# Nanobody variants against Photorhabdus luminescens acyl carrier protein

Target, acyl carrier protein from Photorhabdus luminescens: MNQLEIVARESLVASLTISITAQAISLQENMSDAYGLTSLNKVLFITSLCNKMKIDLSRFTEDDLENMRTLGNVIDILSAHAAT

Starting nanobody, numbered sequentially along the chain: QVQLQESGGGLVQAGGSLRLSCTTSGLISGLLQISWFRQAPGEEREFVGAIVPQWGFTDYADSVKGRFTISRDNAKNTFYLQMNSLKTEDTAVYYCAAKVISDDPSGEFYEYWGQGTQVTVSS

The predicted pose of the binder on its target:
Amino acid sequence: MNQLEIVARESLVASLTISITAQAISLQENMSDAYGLTSLNKVLFITSLCNKMKIDLSRFTEDDLENMRTLGNVIDILSAHAAT
Amino acid sequence: QVQLQESGGGLVQAGGSLRLSCTTSGLISGLLQISWFRQAPGEEREFVGAIVPQWGFTDYADSVKGRFTISRDNAKNTFYLQMNSLKTEDTAVYYCAAKVISDDPSGEFYEYWGQGTQVTVSS
Repeated sequence: MNQLEIVARESLVASLTISITAQAISLQENMSDAYGLTSLNKVLFITSLCNKMKIDLSRFTEDDLENMRTLGNVIDILSAHAAT
Repeated sequence: QVQLQESGGGLVQAGGSLRLSCTTSGLISGLLQISWFRQAPGEEREFVGAIVPQWGFTDYADSVKGRFTISRDNAKNTFYLQMNSLKTEDTAVYYCAAKVISDDPSGEFYEYWGQGTQVTVSS
């Protein structure tokens, strides 16, 4: 498990109101449906994750945020930005 | 240590407007969110609204949507709560709170609270 996925899992858990372990998070589940992630907490989660990974948040669009429905989506989108 | 100070509270008639300010102790490195909460006597503290400054994203409780607006003074360490069309049920102590990124690998945030400012809406 790479560093981005580790930090992403931990950051998501910290932004949720339910009790769940980082290891129990599915990469394929819709985060709102499965874990109750609100729009506000999603923005907090992404902002915190980008700050911790030193990824430039200003490079993301509103469409990128909309497409971040699963944790797998988040990891893929952030990995693509880090590669460029 | 982050310090927050609310101001702008007071007595206002129903239908009126009031603007609250939340001033931070200098620029906050790692600021993620500024939130407003309110608490009437004998009631639980209620979320009013929040701004995530890096995105310009705002969110509001249903009870205040369309009447309250959160904004930031770009030149100053100040966040505003503009309250329009005030109702007597808006009477409460209003608090601002800040969530600041933590170095903790568990992803925890530091949370700081102001002392509160009283808003009283008379009929």

All structures and effects on binding reported here come from computation, not experiment.

## F57L

Phe57, in the binder's CDR2, rests against the target's Ser39, Leu40 and Val43. The predicted effect of F57L on binding is essentially no change. Leucine keeps only the Val43 contact, which suggests that a smaller hydrophobic side chain is enough here. The starting design remains the parent sequence.

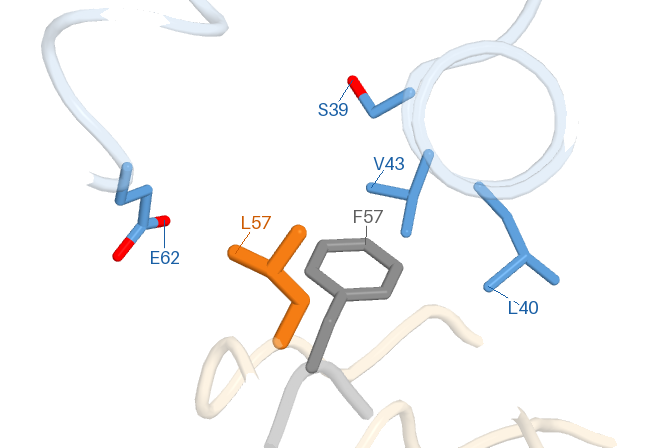
F57L near Ser39, Leu40, Val43 and Glu62, with the old side chain gray, the new one orange and target residues blue. Here and below, any dashes link polar atoms that lie close in one sampled model; the text follows the consensus of the predictions, so the two can differ.

## P105F

Pro105, in CDR3, has no lasting contact with the target. With P105F, the complex is predicted to form far more readily. Phe105 lies against the target's Lys54, the backbones of binder Ser102 and Ser106 gain hydrogen bonds to target Asn51, and binder Asp59 reaches target Leu40. The ring probably covers the hydrocarbon part of the lysine, while removing proline may let the loop settle against Asn51. This variant becomes the parent sequence.

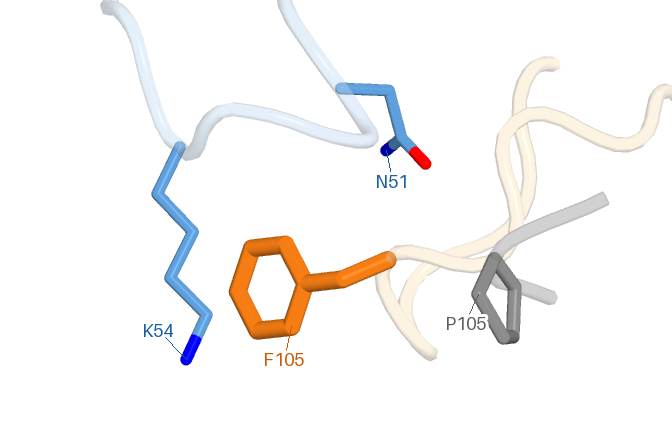
P105F with target Asn51 and Lys54, the old binder superposed on the new pose.

## V100F

Val100, also in CDR3, makes no consistent contact with the target. In the model, V100F improves binding. Phe100 does not engage the target either, and binder Leu32 loses touch with target Val43, so the contacts do not explain the gain. V100F joins P105F in the parent sequence.

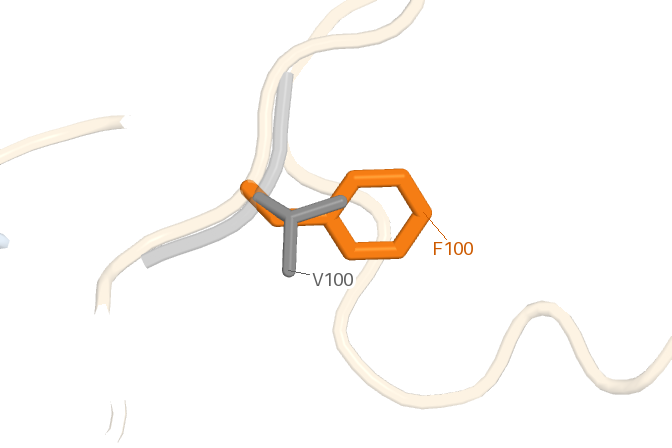
V100F, with no target residue close enough to draw.

## D59E

Asp59, in CDR2, sits against the target's Leu40. Compared with the parent sequence, D59E is predicted to leave binding about the same. Glutamate keeps both the charge and the Leu40 contact, and its extra length appears to add nothing. Asp59 stays.

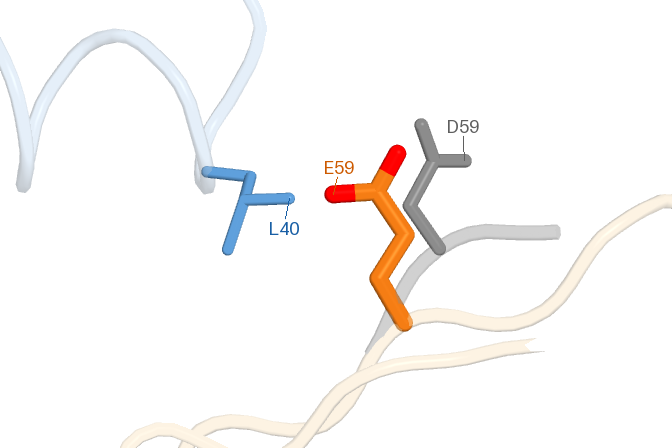
D59E beside target Leu40.

## F105G

The binder's Phe105 leans on the target's Lys54. With F105G present, the binder's hold is expected to loosen sharply. Glycine only grazes target Asn51 and Lys52, while binder Leu32 and Trp55 lose target Leu44 and Glu62, respectively. Since glycine also lacks proline's constraint, the earlier gain probably depends on the phenylalanine itself. Phe105 is kept.

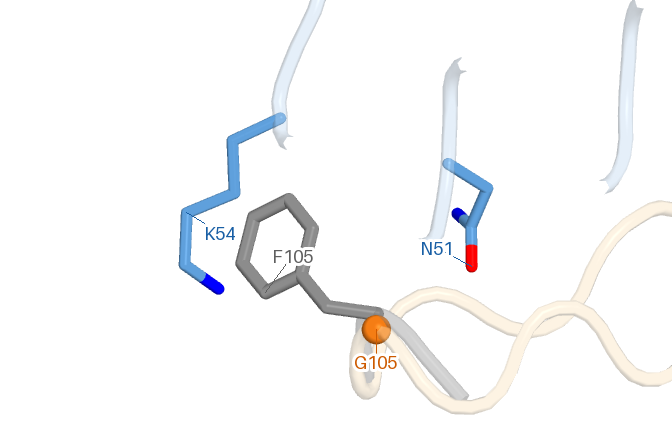
F105G with target Asn51 and Lys54.

## S102N and F109L

In CDR3, Ser102 hydrogen-bonds through its backbone to the target's Asn51, and Phe109 covers Leu44, Thr47 and Ser48 on the same target helix. The prediction for S102N with F109L is a loss of binding. Asn102 preserves the backbone bond, but Leu109 reaches only Leu44. Binder Phe57 also trades target Val43 and Leu65 for Leu40. Reduced coverage of the helix is a plausible cause, though the mutations are not tested separately. Neither is kept.

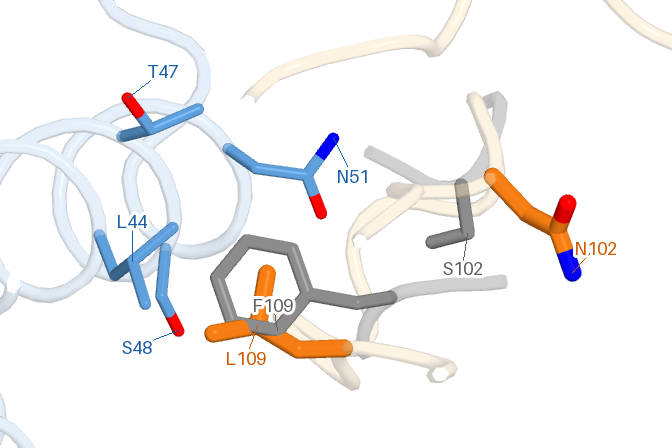
S102N and F109L with target Leu44, Thr47, Ser48 and Asn51.

## S106R

The backbone of binder Ser106 forms a hydrogen bond with the target's Asn51. With S106R, the modelled complex forms much less readily. That bond disappears, and arginine merely brushes target Lys52. A long, positive side chain may fit poorly in this turn, particularly beside a lysine. The parent sequence keeps serine.

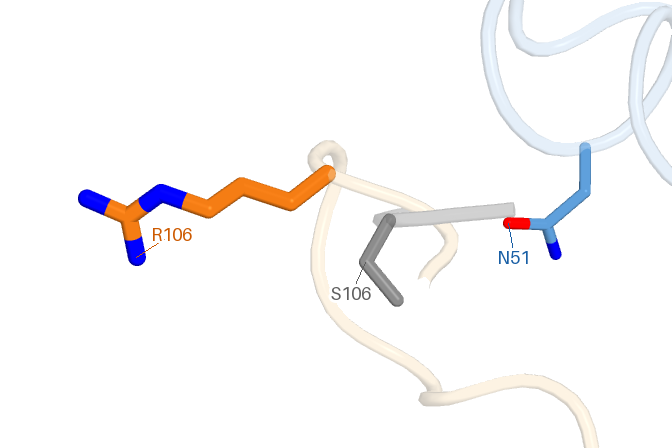
S106R beside target Asn51.

## K99G

Lys99, near the start of CDR3, lies against the target's Leu44. K99G is predicted to impair binding severely. The variant cannot be placed reliably on the target, so its contacts are unknown. Glycine removes the hydrocarbon chain that meets Leu44 and may also make the base of the loop too flexible. Lys99 stays.

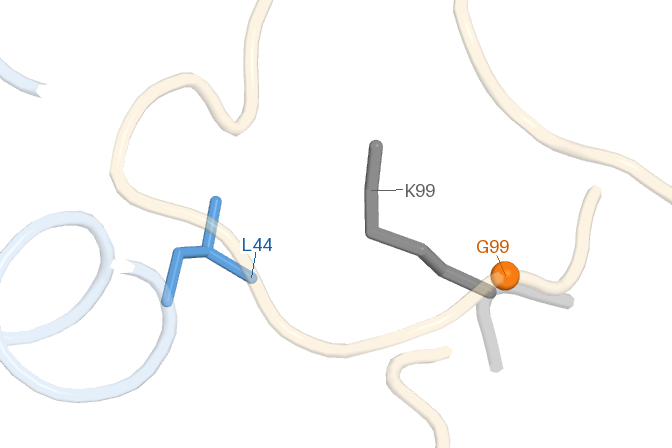
K99G with target Leu44, the variant superposed on the parent's pose.

## A50I

Ala50, in CDR2, makes only glancing contact with the target's Leu40. Relative to the parent sequence, A50I is predicted to give a much poorer binder. Isoleucine does press against Leu40, but binder Asp59 loses that residue and binder Trp55 loses target Glu62. The branched side chain probably crowds a space suited to alanine, so a new hydrophobic contact comes at its neighbors' expense. A50I is dropped.

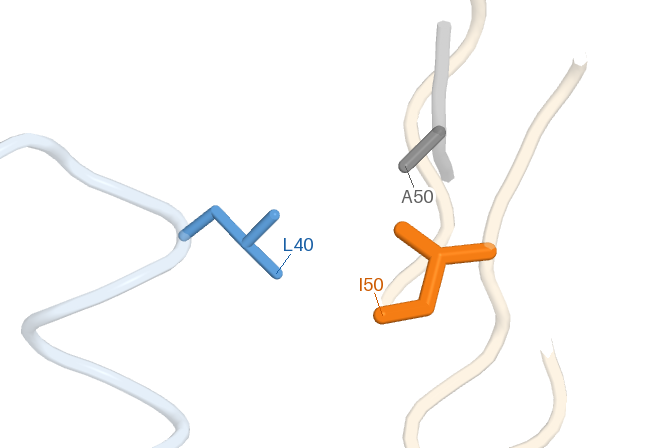
A50I beside target Leu40.

## S102M and S106Y

Binder Ser102 and Ser106 both make backbone hydrogen bonds to the target's Asn51. With S102M and S106Y together, the predicted hold weakens greatly. No dependable binding pose emerges. Larger side chains may keep the loop from approaching Asn51, consistent with S106R, but either mutation could be responsible. Both serines stay.

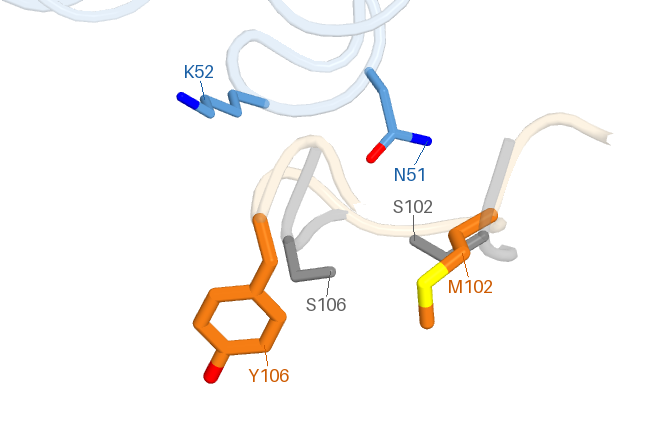
S102M and S106Y with target Asn51 and Lys52, the variant superposed on the parent's pose.

## Q33K and W55I

Gln33, in CDR1, skims the target's Leu40 and Leu44, while Trp55, in CDR2, nestles against target Val43, Glu62 and Leu65. The computed result for Q33K with W55I is a large loss of binding. The model finds no convincing placement. Losing the broad indole ring could be costly, as could putting a charge beside two leucines, and this variant cannot separate the two. Neither mutation is carried forward.

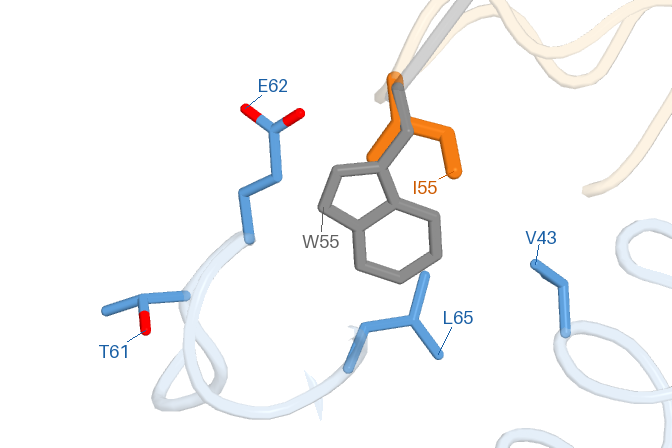
W55I with target Val43, Thr61, Glu62 and Leu65, the variant superposed on the parent's pose.

## F105T

Binder Phe105 provides the contact with the target's Lys54. With F105T, the complex is expected to form far less readily. Threonine misses Lys54 and only just reaches target Lys52. CDR2 also rearranges, gaining a hydrogen bond from Trp55 to target Thr47 but losing contacts with target Leu40, Glu62 and Leu65. Like glycine, threonine seems too small to stand in for the ring. Phe105 is retained.

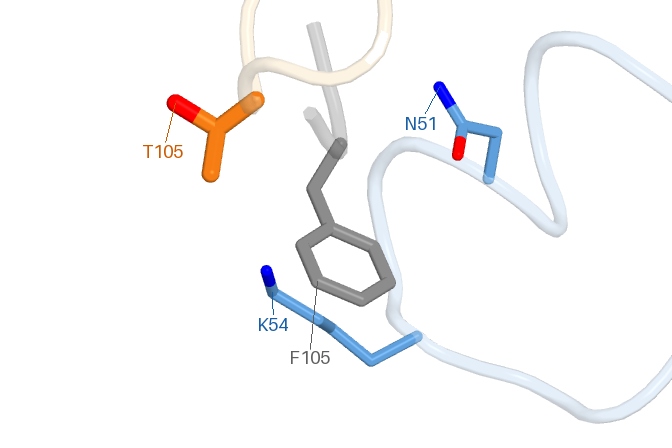
F105T with target Asn51 and Lys54.

## F109Q

The binder's Phe109 spans the target's Leu44, Thr47 and Ser48. In the model, F109Q impairs binding substantially. Glutamine has only faint contact with Leu44 and Ser48, and the backbone bond from binder Ser106 to target Asn51 is among the other contacts lost. A flexible, polar side chain probably neither covers the helix nor supports CDR3 as the ring does. The parent sequence is unchanged.

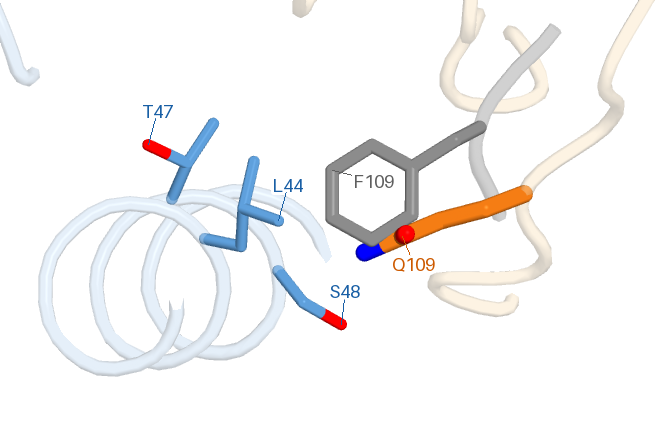
F109Q with target Leu44, Thr47 and Ser48.

## F105D and G107N

Binder Phe105 meets the target's Lys54, and the backbone of binder Gly107 hydrogen-bonds to target Ser48 and Asn51. Against the parent sequence, F105D with G107N is predicted to make a far weaker binder. Asp105 forms no salt bridge with Lys54 and barely reaches target Lys52. Asn107 hydrogen-bonds to Lys52 in place of glycine's partners. Losing the ring could suffice, given the other variants at 105, so the effect of G107N alone is unknown. Both are dropped.

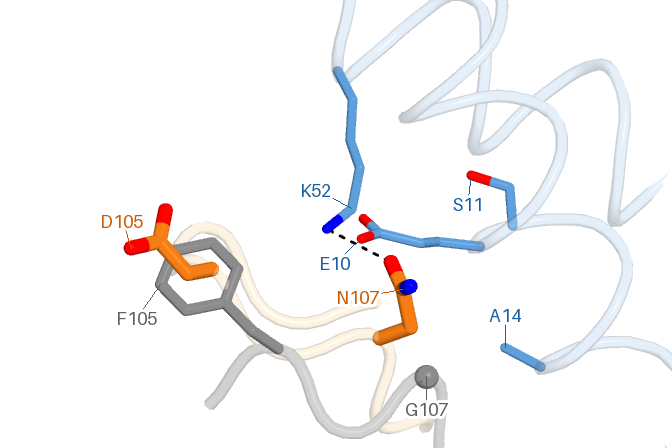
F105D and G107N with target Glu10, Ser11, Ala14 and Lys52, the old binder superposed on the new pose.

## Q33M and P53V

Binder Gln33 lightly touches the target's Leu40 and Leu44, and Pro53, in CDR2, has no regular target contact. With Q33M and P53V, the binder's hold is predicted to tighten. Met33 settles against Leu44. Val53 stays off the target, but its neighbors Gln54 and Trp55 gain hydrogen bonds to the backbone of target Phe60. Methionine plausibly suits the leucine better than an amide does, and replacing proline may let CDR2 adjust, though neither can be credited alone. Both enter the parent sequence.

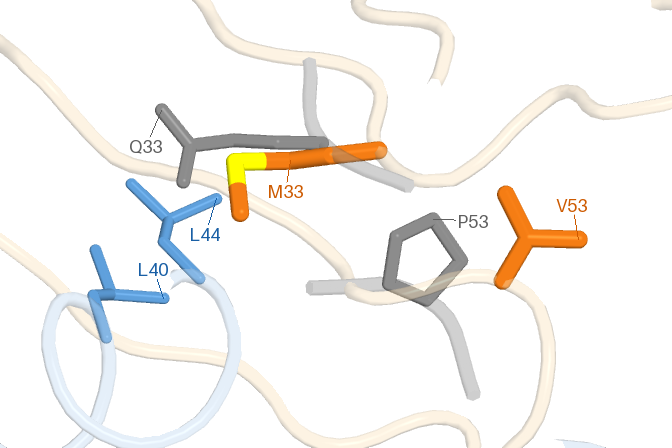
Q33M and P53V with target Leu40 and Leu44.

## I101V and F109V

In CDR3, Ile101 touches the target's Thr47 and Asn51, and Phe109 lies across target Leu44, Thr47 and Ser48. The prediction for I101V with F109V is a loss of binding. Val101 keeps the same partners, whereas Val109 only grazes Leu44. That pattern and the F109Q result point toward the missing ring, without excluding a contribution from I101V. Neither is kept.

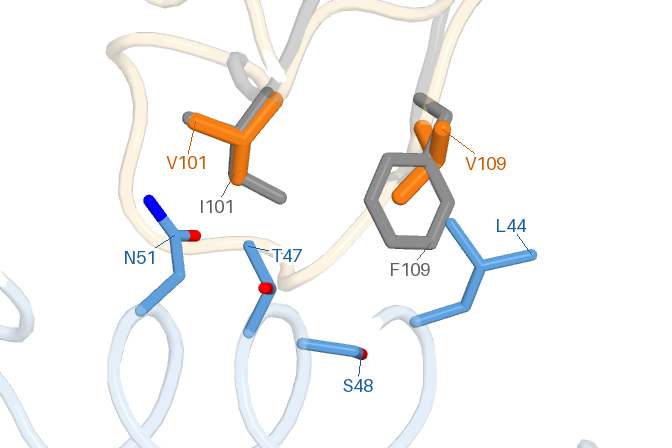
I101V and F109V with target Leu44, Thr47, Ser48 and Asn51.

## W55F and F109H

Binder Trp55 now contacts the target's Leu57, Thr61, Glu62 and Leu65 and hydrogen-bonds to the Phe60 backbone, while binder Phe109 covers target Leu44, Thr47 and Ser48. With W55F and F109H, the complex is predicted to form much less readily. The binding pose is too uncertain to interpret. Both replacements are aromatic, but phenylalanine lacks tryptophan's hydrogen-bond donor, and histidine is smaller and more polar than phenylalanine. Either difference could matter, and both mutations are discarded.

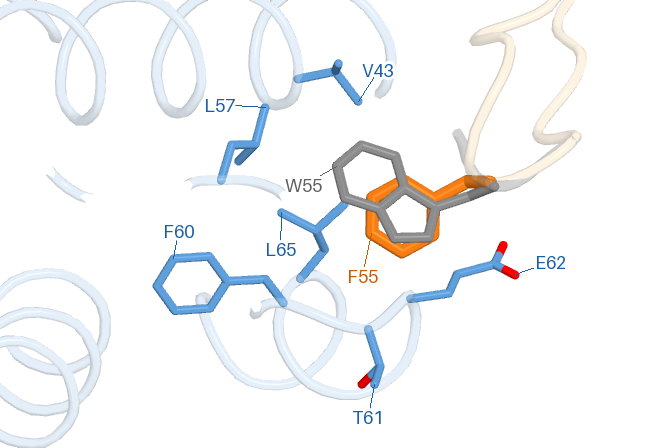
W55F with target Val43, Leu57, Phe60, Thr61, Glu62 and Leu65, the variant superposed on the parent's pose.

## W55R and S102Y

Binder Trp55 sits among the target's Leu57, Phe60, Thr61, Glu62 and Leu65, and the backbone of binder Ser102 bonds to target Asn51. In the model, W55R with S102Y impairs binding heavily. Arg55 forms a salt bridge with Glu62, touches Leu57 and Leu65, and hydrogen-bonds to the Leu57 and Phe60 backbones. However, the pose shifts, Tyr102 bonds to target Lys52 instead of Asn51, and binder Leu32 and Ile101 lose target Thr47. The new polar contacts apparently do not make up for the disturbed fit, whichever mutation causes it. The parent sequence stands.

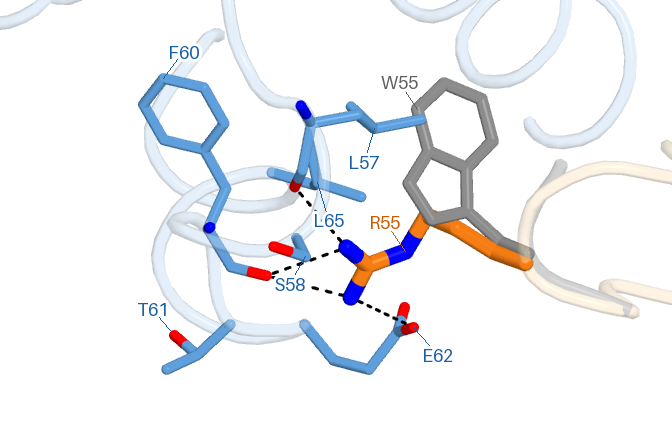
W55R with target Leu57, Ser58, Phe60, Thr61, Glu62 and Leu65, the old binder superposed on the new pose.

## The best design and what the target favors

The best design carries Q33M, P53V, V100F and P105F. It has a confidently modelled interface and is predicted to bind far better than the starting nanobody.

Its sequence: QVQLQESGGGLVQAGGSLRLSCTTSGLISGLLMISWFRQAPGEEREFVGAIVVQWGFTDYADSVKGRFTISRDNAKNTFYLQMNSLKTEDTAVYYCAAKFISDDFSGEFYEYWGQGTQVTVSS

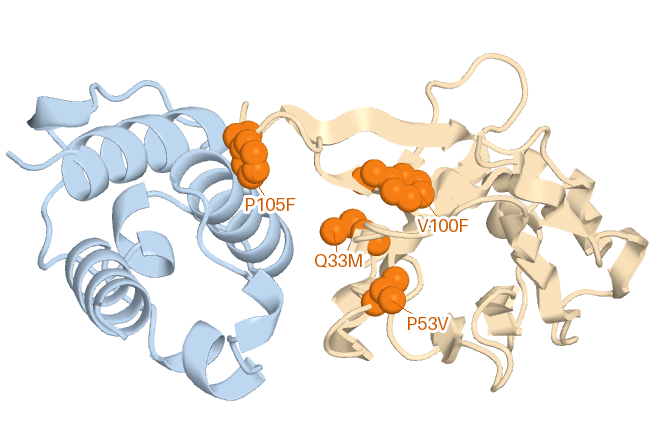
The final complex, with the target pale blue, the binder pale orange and the mutated side chains as orange spheres.

The predictions favor hydrophobic cover along the target helix from Leu40 to Ser48. Binder Phe109 supplies a broad ring, and Met33 and the hydrocarbon chain of Lys99 meet Leu44. Near target Leu40, binder position 50 does better with alanine than isoleucine, while 57 tolerates leucine and 59 tolerates glutamate.

Further along, the models favor phenylalanine at binder 105 against target Lys54, with Ser102, Ser106 and Gly107 offering backbone hydrogen bonds to target Asn51. Phe100 helps without a direct contact. Binder Trp55 combines a large surface with a hydrogen bond to the target's Phe60 backbone and is best retained, although its replacements are tested only alongside other mutations.

The predictions argue against shrinking the rings at 105 and 109 or making them polar, putting glycine at 99, and adding bulk at 50 or in the CDR3 turn around 106. They give little reason to pursue a new contact, even a salt bridge, if it displaces the surrounding interface.